# Mutations in a nanobody against an LpdD-like protein

The target was an LpdD-like chaperone-like domain-containing protein from Bacillales.

Target sequence: MIHLEKESGRIRLVLDAYFMGEDIVLLISGGDQPHLGTITAGARLEPIQTVQLQNHKEFYITEEIAVRLRKEFAGNFAICCGTHLDHATKDEIRVLTDMAIQMGKELIEELKQVRL

Starting nanobody, numbered sequentially: QVQLQESGGGLVQAGGSLRLSCTTSGFTSDDIYLSWFRQAPGEEREFVGAIYVGIDYPYYADSVKGRFTISRDNAKNTFYLQMNSLKTEDTAVYYCAAKNPGGGGFYDAQYYAYWGQGTQVTVSS

Predicted structure:
Amino acid sequence: MIHLEKESGRIRLVLDAYFMGEDIVLLISGGDQPHLGTITAGARLEPIQTVQLQNHKEFYITEEIAVRLRKEFAGNFAICCGTHLDHATKDEIRVLTDMAIQMGKELIEELKQVRL
Amino acid sequence: QVQLQESGGGLVQAGGSLRLSCTTSGFTSDDIYLSWFRQAPGEEREFVGAIYVGIDYPYYADSVKGRFTISRDNAKNTFYLQMNSLKTEDTAVYYCAAKNPGGGGFYDAQYYAYWGQGTQVTVSS
Repeated sequence: MIHLEKESGRIRLVLDAYFMGEDIVLLISGGDQPHLGTITAGARLEPIQTVQLQNHKEFYITEEIAVRLRKEFAGNFAICCGTHLDHATKDEIRVLTDMAIQMGKELIEELKQVRL
Repeated sequence: QVQLQESGGGLVQAGGSLRLSCTTSGFTSDDIYLSWFRQAPGEEREFVGAIYVGIDYPYYADSVKGRFTISRDNAKNTFYLQMNSLKTEDTAVYYCAAKNPGGGGFYDAQYYAYWGQGTQVTVSS
């Protein structure tokens, strides 16, 4: 398991990555209430697919991470994301999005190091 | 009826700049991706960049990151591609396109339901 945390202001995000053999499942949660809003799945150099649960909109996080992961990770992947900030401003949503994407980049670097 | 129309293409010298516009109509929601793709002769359409309108969050292909910028003018129903530090490799027909979120990814042309007619950009050495 790989565990990453980031904070900025009132925004706290956690990324946990679990291995299923050579494949990986990412759980990204944060803000005021954890939940599951969006799932993006894919494989190396294959098209990704995104499911929105109850019209949640974390696809702008999960898909950006998936675009990178499909290019740089050999296994299959699922990225589950649920973030929520009460009374979030547009700027706060952008900061949260940048944080989550940066955590995805850090995960990819850690995966390169775990290869042996 | 959703419609997209590009403008602003032309001939420019390498190192120069150009701004493309895409006028949009018929959208009833900000829950949409607006994107630029390009196609050089004999090549497949290539993702250039996208913006998720709901929070105005942009994405860029690695080949253009740092040189190209996507922005929007909501009052004019227009989004733009500002292209700086142009290279001869940027020569292509540029298309604006739109898709609803979910399903296939924002970088993948096959999942875009709405397309403009294209505008030619030619970068000379």

All structures and binding outcomes described here were predicted by computation, not measured.

## Round 1: Phe106→Leu

In the starting design, the first template, Phe106 of the binder's CDR3 lay against target Glu63 and Val67. In summary, Phe106→Leu was a predicted improvement, and the variant became the template. Leucine only grazed target Glu64 and Val67, while the binder's Gly102 backbone gained a hydrogen bond to target Glu63 and two other CDR3 hydrogen bonds disappeared. The smaller side chain may have let the loop settle differently.

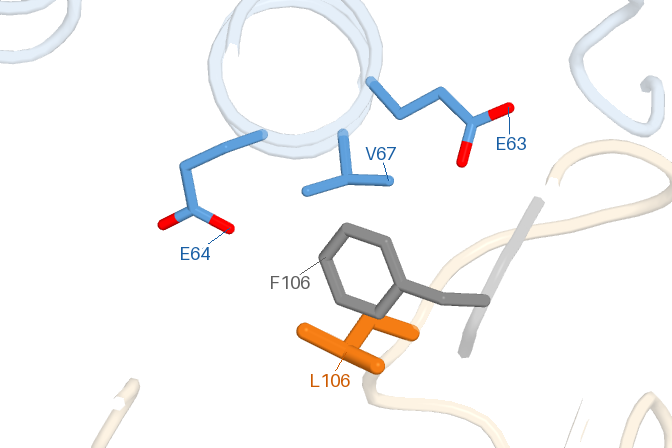
Phe106→Leu, with the old side chain gray, the new one orange and target Glu63, Glu64 and Val67 blue. Each close-up shows one of several predicted models, with close polar atoms joined by dashes; the text follows the consensus of the predictions, so the two can differ.

## Round 2: Asp56→Tyr + Tyr57→Phe

In CDR2, Asp56 formed salt bridges with target Lys90 and Arg94, while Tyr57 rested on target Thr97, Asp98 and Ile101 and hydrogen-bonded to Asp98. The main finding was that the pair weakened the predicted interaction, so the template stayed. Tyr56 merely brushed Arg94, and Phe57 kept the packing without the hydrogen bond. Either loss of polar contact could have been responsible.

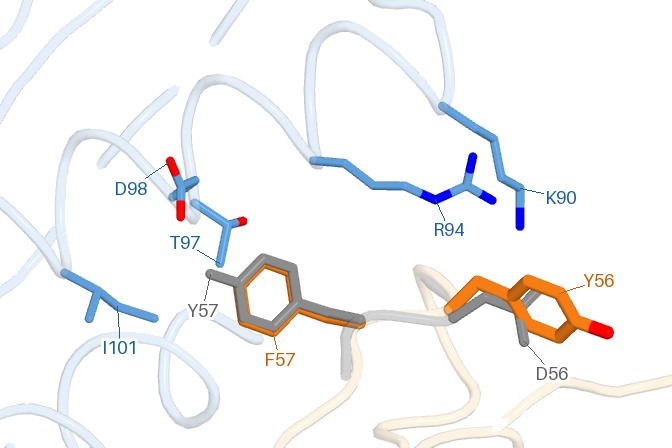
Asp56→Tyr + Tyr57→Phe with target Lys90, Arg94, Thr97, Asp98 and Ile101.

## Round 3: Asp56→Glu + Tyr59→Val

The salt-bridging Asp56 was mutated along with CDR2 Tyr59, which touched target Glu64 and hydrogen-bonded to the backbone of target Tyr60. Once both mutations were in the sequence, predicted affinity was lower, and neither was kept. Glu56 retained the charge but not the salt bridges, and Val59 touched Glu64 without making the hydrogen bond. Side-chain length may have mattered at either position.

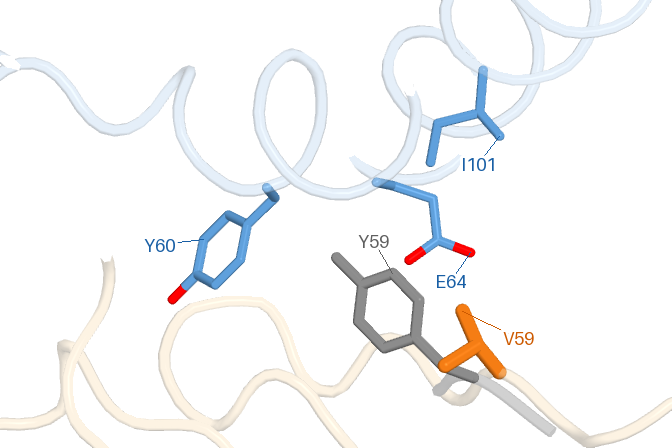
Tyr59→Val with target Tyr60, Glu64 and Ile101.

## Round 4: Asp56→Gly + Tyr107→Phe

This round removed the salt-bridging side chain of binder Asp56 and the hydroxyl of CDR3 Tyr107, a residue that hydrogen-bonded to target Glu64 and lay against it and Val67. In terms of predicted binding, this was a large step backward from the template. Gly56 offered only a backbone hydrogen bond to target Arg94, and Phe107 kept only Val67. Losing polar anchors in two loops plausibly explained the drop.

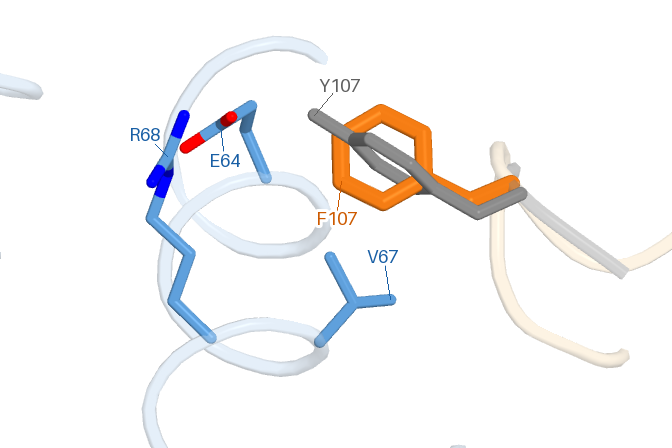
Tyr107→Phe with target Glu64, Val67 and Arg68.

## Round 5: Tyr107→His

Binder Tyr107, the partner of target Glu64 and Val67, was next mutated alone. Histidine appeared to leave predicted affinity higher and entered the template. It kept the Glu64 hydrogen bond and Val67 contact and added a hydrogen bond to target Lys71. Framework Tyr60 and Asp62 also engaged target Arg68. A compact ring able to donate and accept hydrogen bonds probably suited this mixed-charge helix.

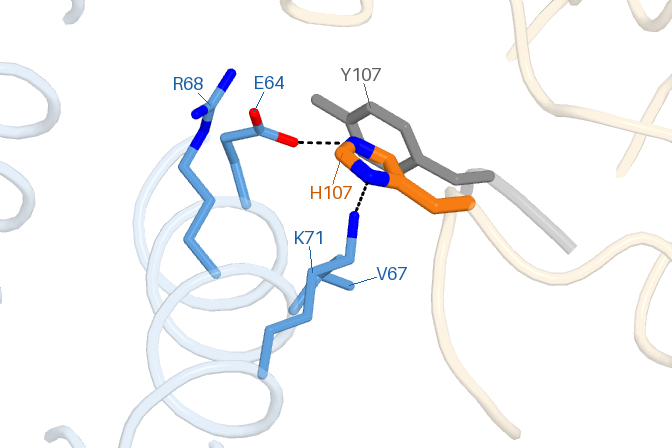
Tyr107→His with target Glu64, Val67, Arg68 and Lys71.

## Round 6: Gly105→Ala

CDR3 Gly105 made only glancing contact with target Ile48 and Val67. Alanine amounted to a large predicted setback and was discarded. It added a faint contact with target Arg70, but the binder lost three hydrogen bonds, including the backbone pairing of its Gly104 with target Ile48. Even a methyl group may have disturbed the loop's shape.

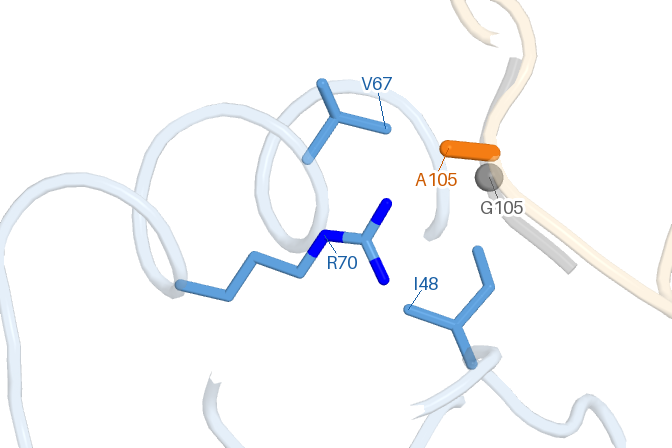
Gly105→Ala with target Ile48, Val67 and Arg70.

## Round 7: Pro58→Glu

CDR2 Pro58 had no consistent contact with the target. The key result was that glutamate weakened the modelled interaction, and proline stayed. Glu58 scarcely reached target Arg94, while the backbone hydrogen bonds from binder Ile55 and Tyr60 to target Arg94 and Arg68 vanished. Proline's rigidity may have held the neighbouring backbone in place.

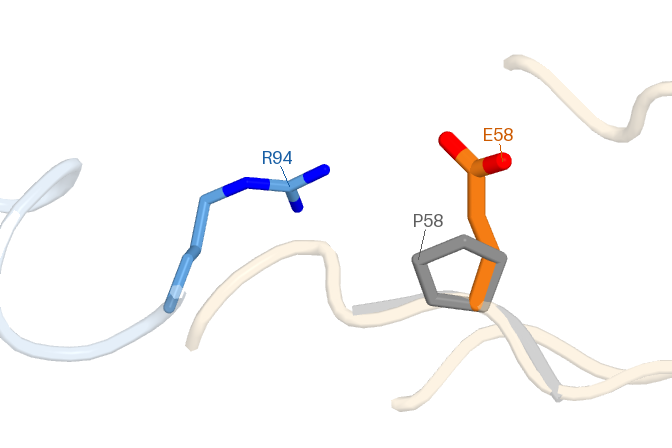
Pro58→Glu with target Arg94.

## Round 8: Gly102→Gln + Gly104→Ala

Both CDR3 glycines made backbone hydrogen bonds, Gly102 to target Glu63 and Gly104 to target Ile48. With the two mutations in place, computed affinity was much lower than the template's. Gln102 packed against and hydrogen-bonded to target Gln52, and Ala104 kept the Ile48 bond, but binder Tyr33 lost its hydrogen bond to target Phe59. These changes hardly explained so large a drop, and neither mutation could be singled out.

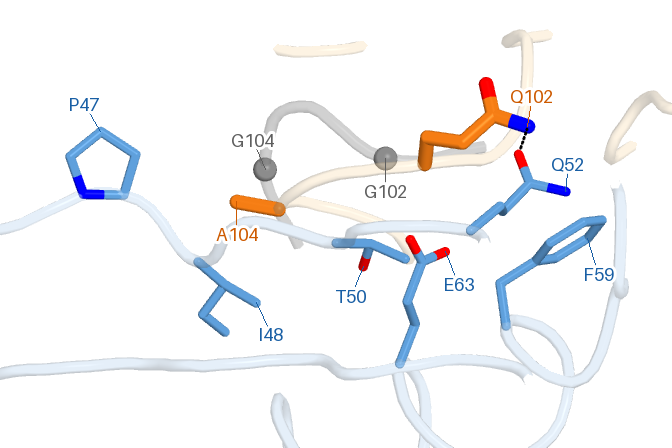
Gly102→Gln + Gly104→Ala with target Ile48, Gln52, Phe59 and Glu63.

## Round 9: Gly104→Trp

Binder Gly104, paired backbone to backbone with target Ile48, was now mutated alone. For predicted binding, tryptophan fell far behind the template. It lay against target Pro47, but the Ile48 pairing was lost, as was the hydrogen bond from binder Tyr33 to target Phe59. Its bulk probably kept the loop from approaching closely.

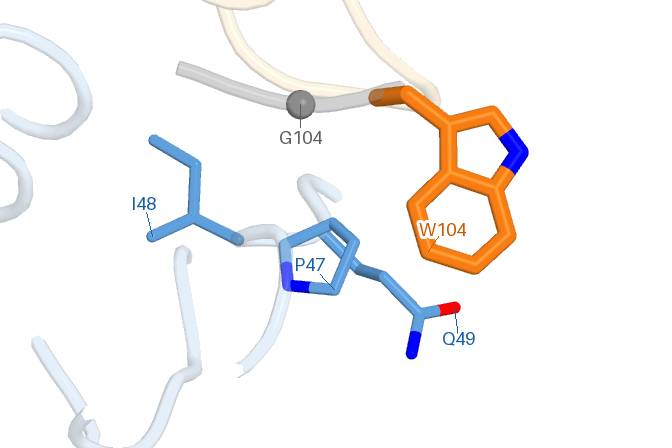
Gly104→Trp with target Pro47, Ile48 and Gln49.

## Round 10: Val53→Ala + Gly102→Pro

CDR2 Val53 had no stable target contact, whereas the backbone of CDR3 Gly102 bonded to target Glu63. The pair seemed to raise predicted affinity, and both mutations joined the template. Ala53 likewise made no lasting contact, while Pro102 settled against target Thr50 and Phe59. Binder Gly103 took over the Glu63 bond, and binder Asp108 gained a salt bridge with target Arg70. These contacts may have helped, but this round could not divide the credit between the mutations.

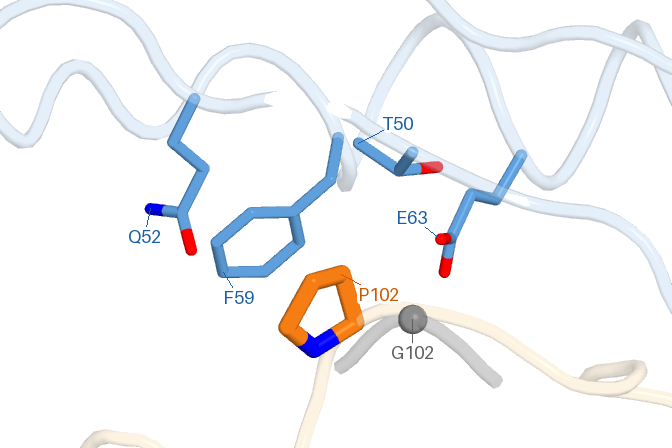
Gly102→Pro with target Thr50, Gln52, Phe59 and Glu63.

## Round 11: Gly105→Leu

In the new template, Gly105 only skimmed target Val67. Overall, leucine was a major predicted setback and was rejected. It packed against target Ile48 and Arg70, but binder Tyr33, Tyr59 and Tyr60 lost contacts with target Glu63, Ile101 and Arg68, respectively. As with alanine, a side chain here apparently unsettled the wider interface.

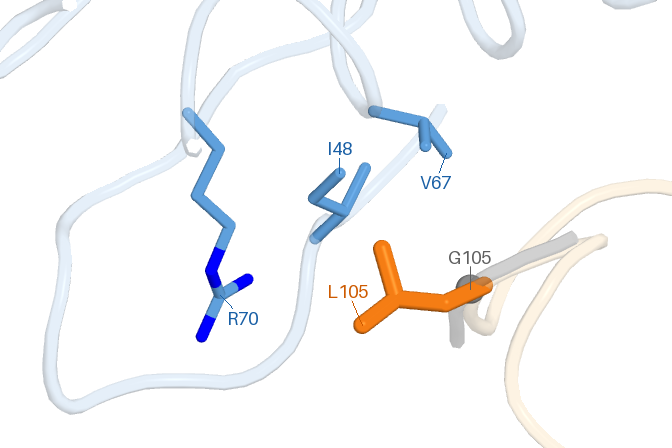
Gly105→Leu with target Ile48, Val67 and Arg70.

## Round 12: Pro102→Leu

Binder Pro102 sat against target Thr50 and Phe59. The essential point was that leucine greatly weakened the predicted interaction, leaving the template unchanged. Leu102 only brushed target Gln52, and binder Tyr33 lost its hold on target Phe59 and Glu63. A longer side chain probably did not fit, which was also consistent with the earlier glutamine variant.

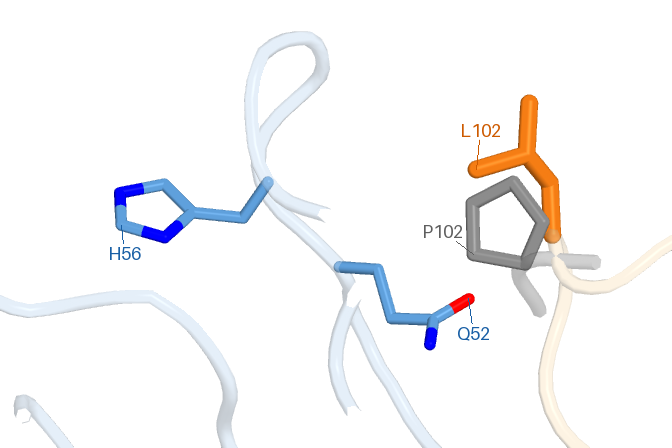
Pro102→Leu, with the old binder laid onto the new pose, beside target Gln52 and His56.

## Round 13: Ile55→Phe + Tyr59→Asn

CDR2 Ile55 nestled against target Tyr60, Ile93 and Thr97, while binder Tyr59 touched target Glu64 and Ile101 and bonded to the target's Tyr60 backbone. Once both were replaced, expected affinity was far lower, and the pair was dropped. Phe55 extended its packing to target Lys90 and Arg94, but Asn59 barely reached Glu64, and the framework lost its bonds to target Arg68. Loss of the tyrosine was a plausible cause, though crowding by phenylalanine could not be excluded.

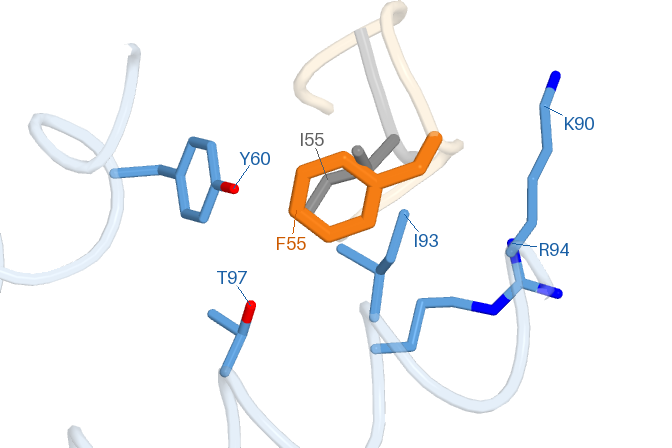
Ile55→Phe with target Tyr60, Lys90, Ile93, Arg94 and Thr97.

## Round 14: Gly103→Arg

The backbone of CDR3 Gly103 hydrogen-bonded to target Glu63. In terms of modelled binding, arginine was a step back from the template. It made only light contact with target Ile48 and Glu63, forming no salt bridge. Binder Gly104 switched its hydrogen bond from Ile48 to Glu63, and binder Asp108 lost its bridge to target Arg70, suggesting a displaced loop.

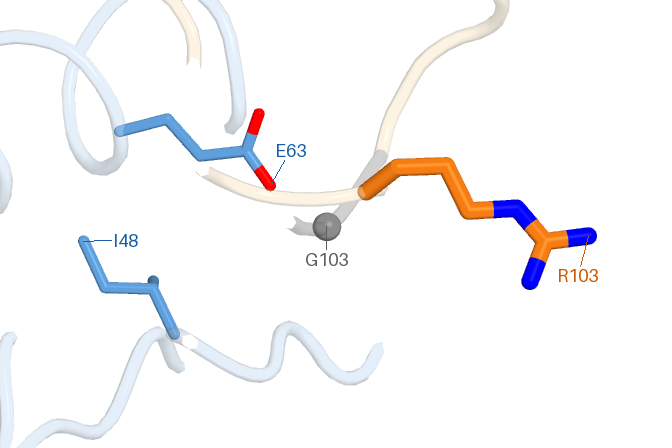
Gly103→Arg with target Ile48 and Glu63.

## Round 15: Tyr52→Met

CDR2 Tyr52 packed against the target's aromatic pair, Phe59 and Tyr60. Methionine appeared to leave predicted affinity far below the template's. The variant could not be placed reliably on the target, so its contacts were unknown. The aromatic ring may have been an anchor that a flexible chain could not replace.

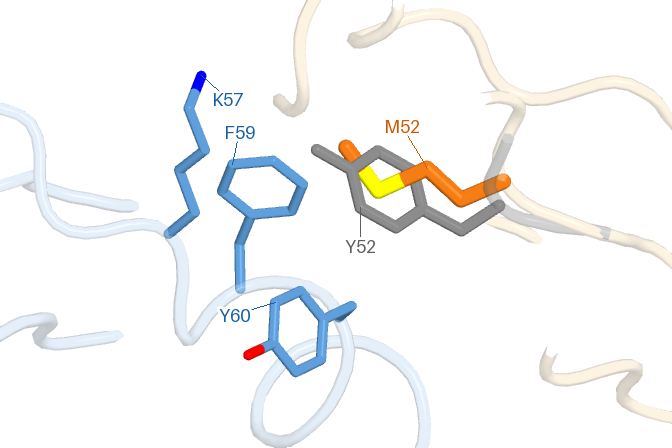
Tyr52→Met, with the variant laid onto the earlier design's pose, beside target Lys57, Phe59 and Tyr60.

## Round 16: Pro102→Gly

Binder Pro102, which contacted target Thr50 and Phe59, was returned to glycine. In sum, this was a neutral change in predicted binding, and the template kept proline. Gly102 reclaimed the bond to target Glu63 from binder Gly103, perhaps offsetting the lost packing. Because Ala53 remained, the result pointed to Val53→Ala as the likelier source of the gain in round 10, although no direct contact explained it.

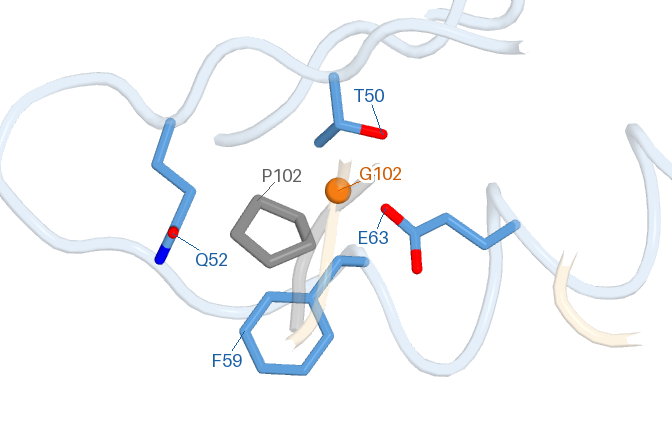
Pro102→Gly with target Thr50, Gln52, Phe59 and Glu63.

## Val53→Ala + Gly102→Pro + Phe106→Leu + Tyr107→His

The best design came from round 10 and carried these four mutations. It was predicted to bind far better than the starting nanobody, with a confidently modelled interface.

Final sequence: QVQLQESGGGLVQAGGSLRLSCTTSGFTSDDIYLSWFRQAPGEEREFVGAIYAGIDYPYYADSVKGRFTISRDNAKNTFYLQMNSLKTEDTAVYYCAAKNPPGGGLHDAQYYAYWGQGTQVTVSS

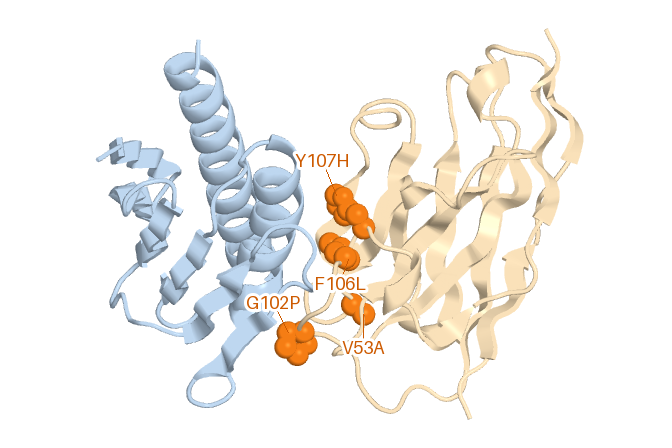
The final complex, with the target pale blue, the binder pale orange and the mutated side chains as orange spheres.

The predictions favored a binder that covered target Phe59 and Tyr60 with aromatic and nonpolar side chains: Tyr52, whose replacement was very costly, supported by Tyr33, Ile55 and Pro101. Binder Tyr57 and Tyr59 combined packing with hydrogen bonds along the target's helices, and proline was preferred to glutamate between them. Every variant lacking binder Asp56 fared worse, but each carried a second mutation, and its salt bridges were absent from the final interface, so the case for aspartate remained tentative.

In CDR3, the predictions favored proline or glycine at 102, leucine over phenylalanine at 106, and histidine over tyrosine at 107, facing target Glu64 and Val67. They favored glycine throughout 103 to 105, where the loop's backbone bonded to target Glu63 and Ile48. The changes to avoid were added bulk in that stretch, even when it brought new packing, and mutation pairs that stripped polar contacts from the target's helices.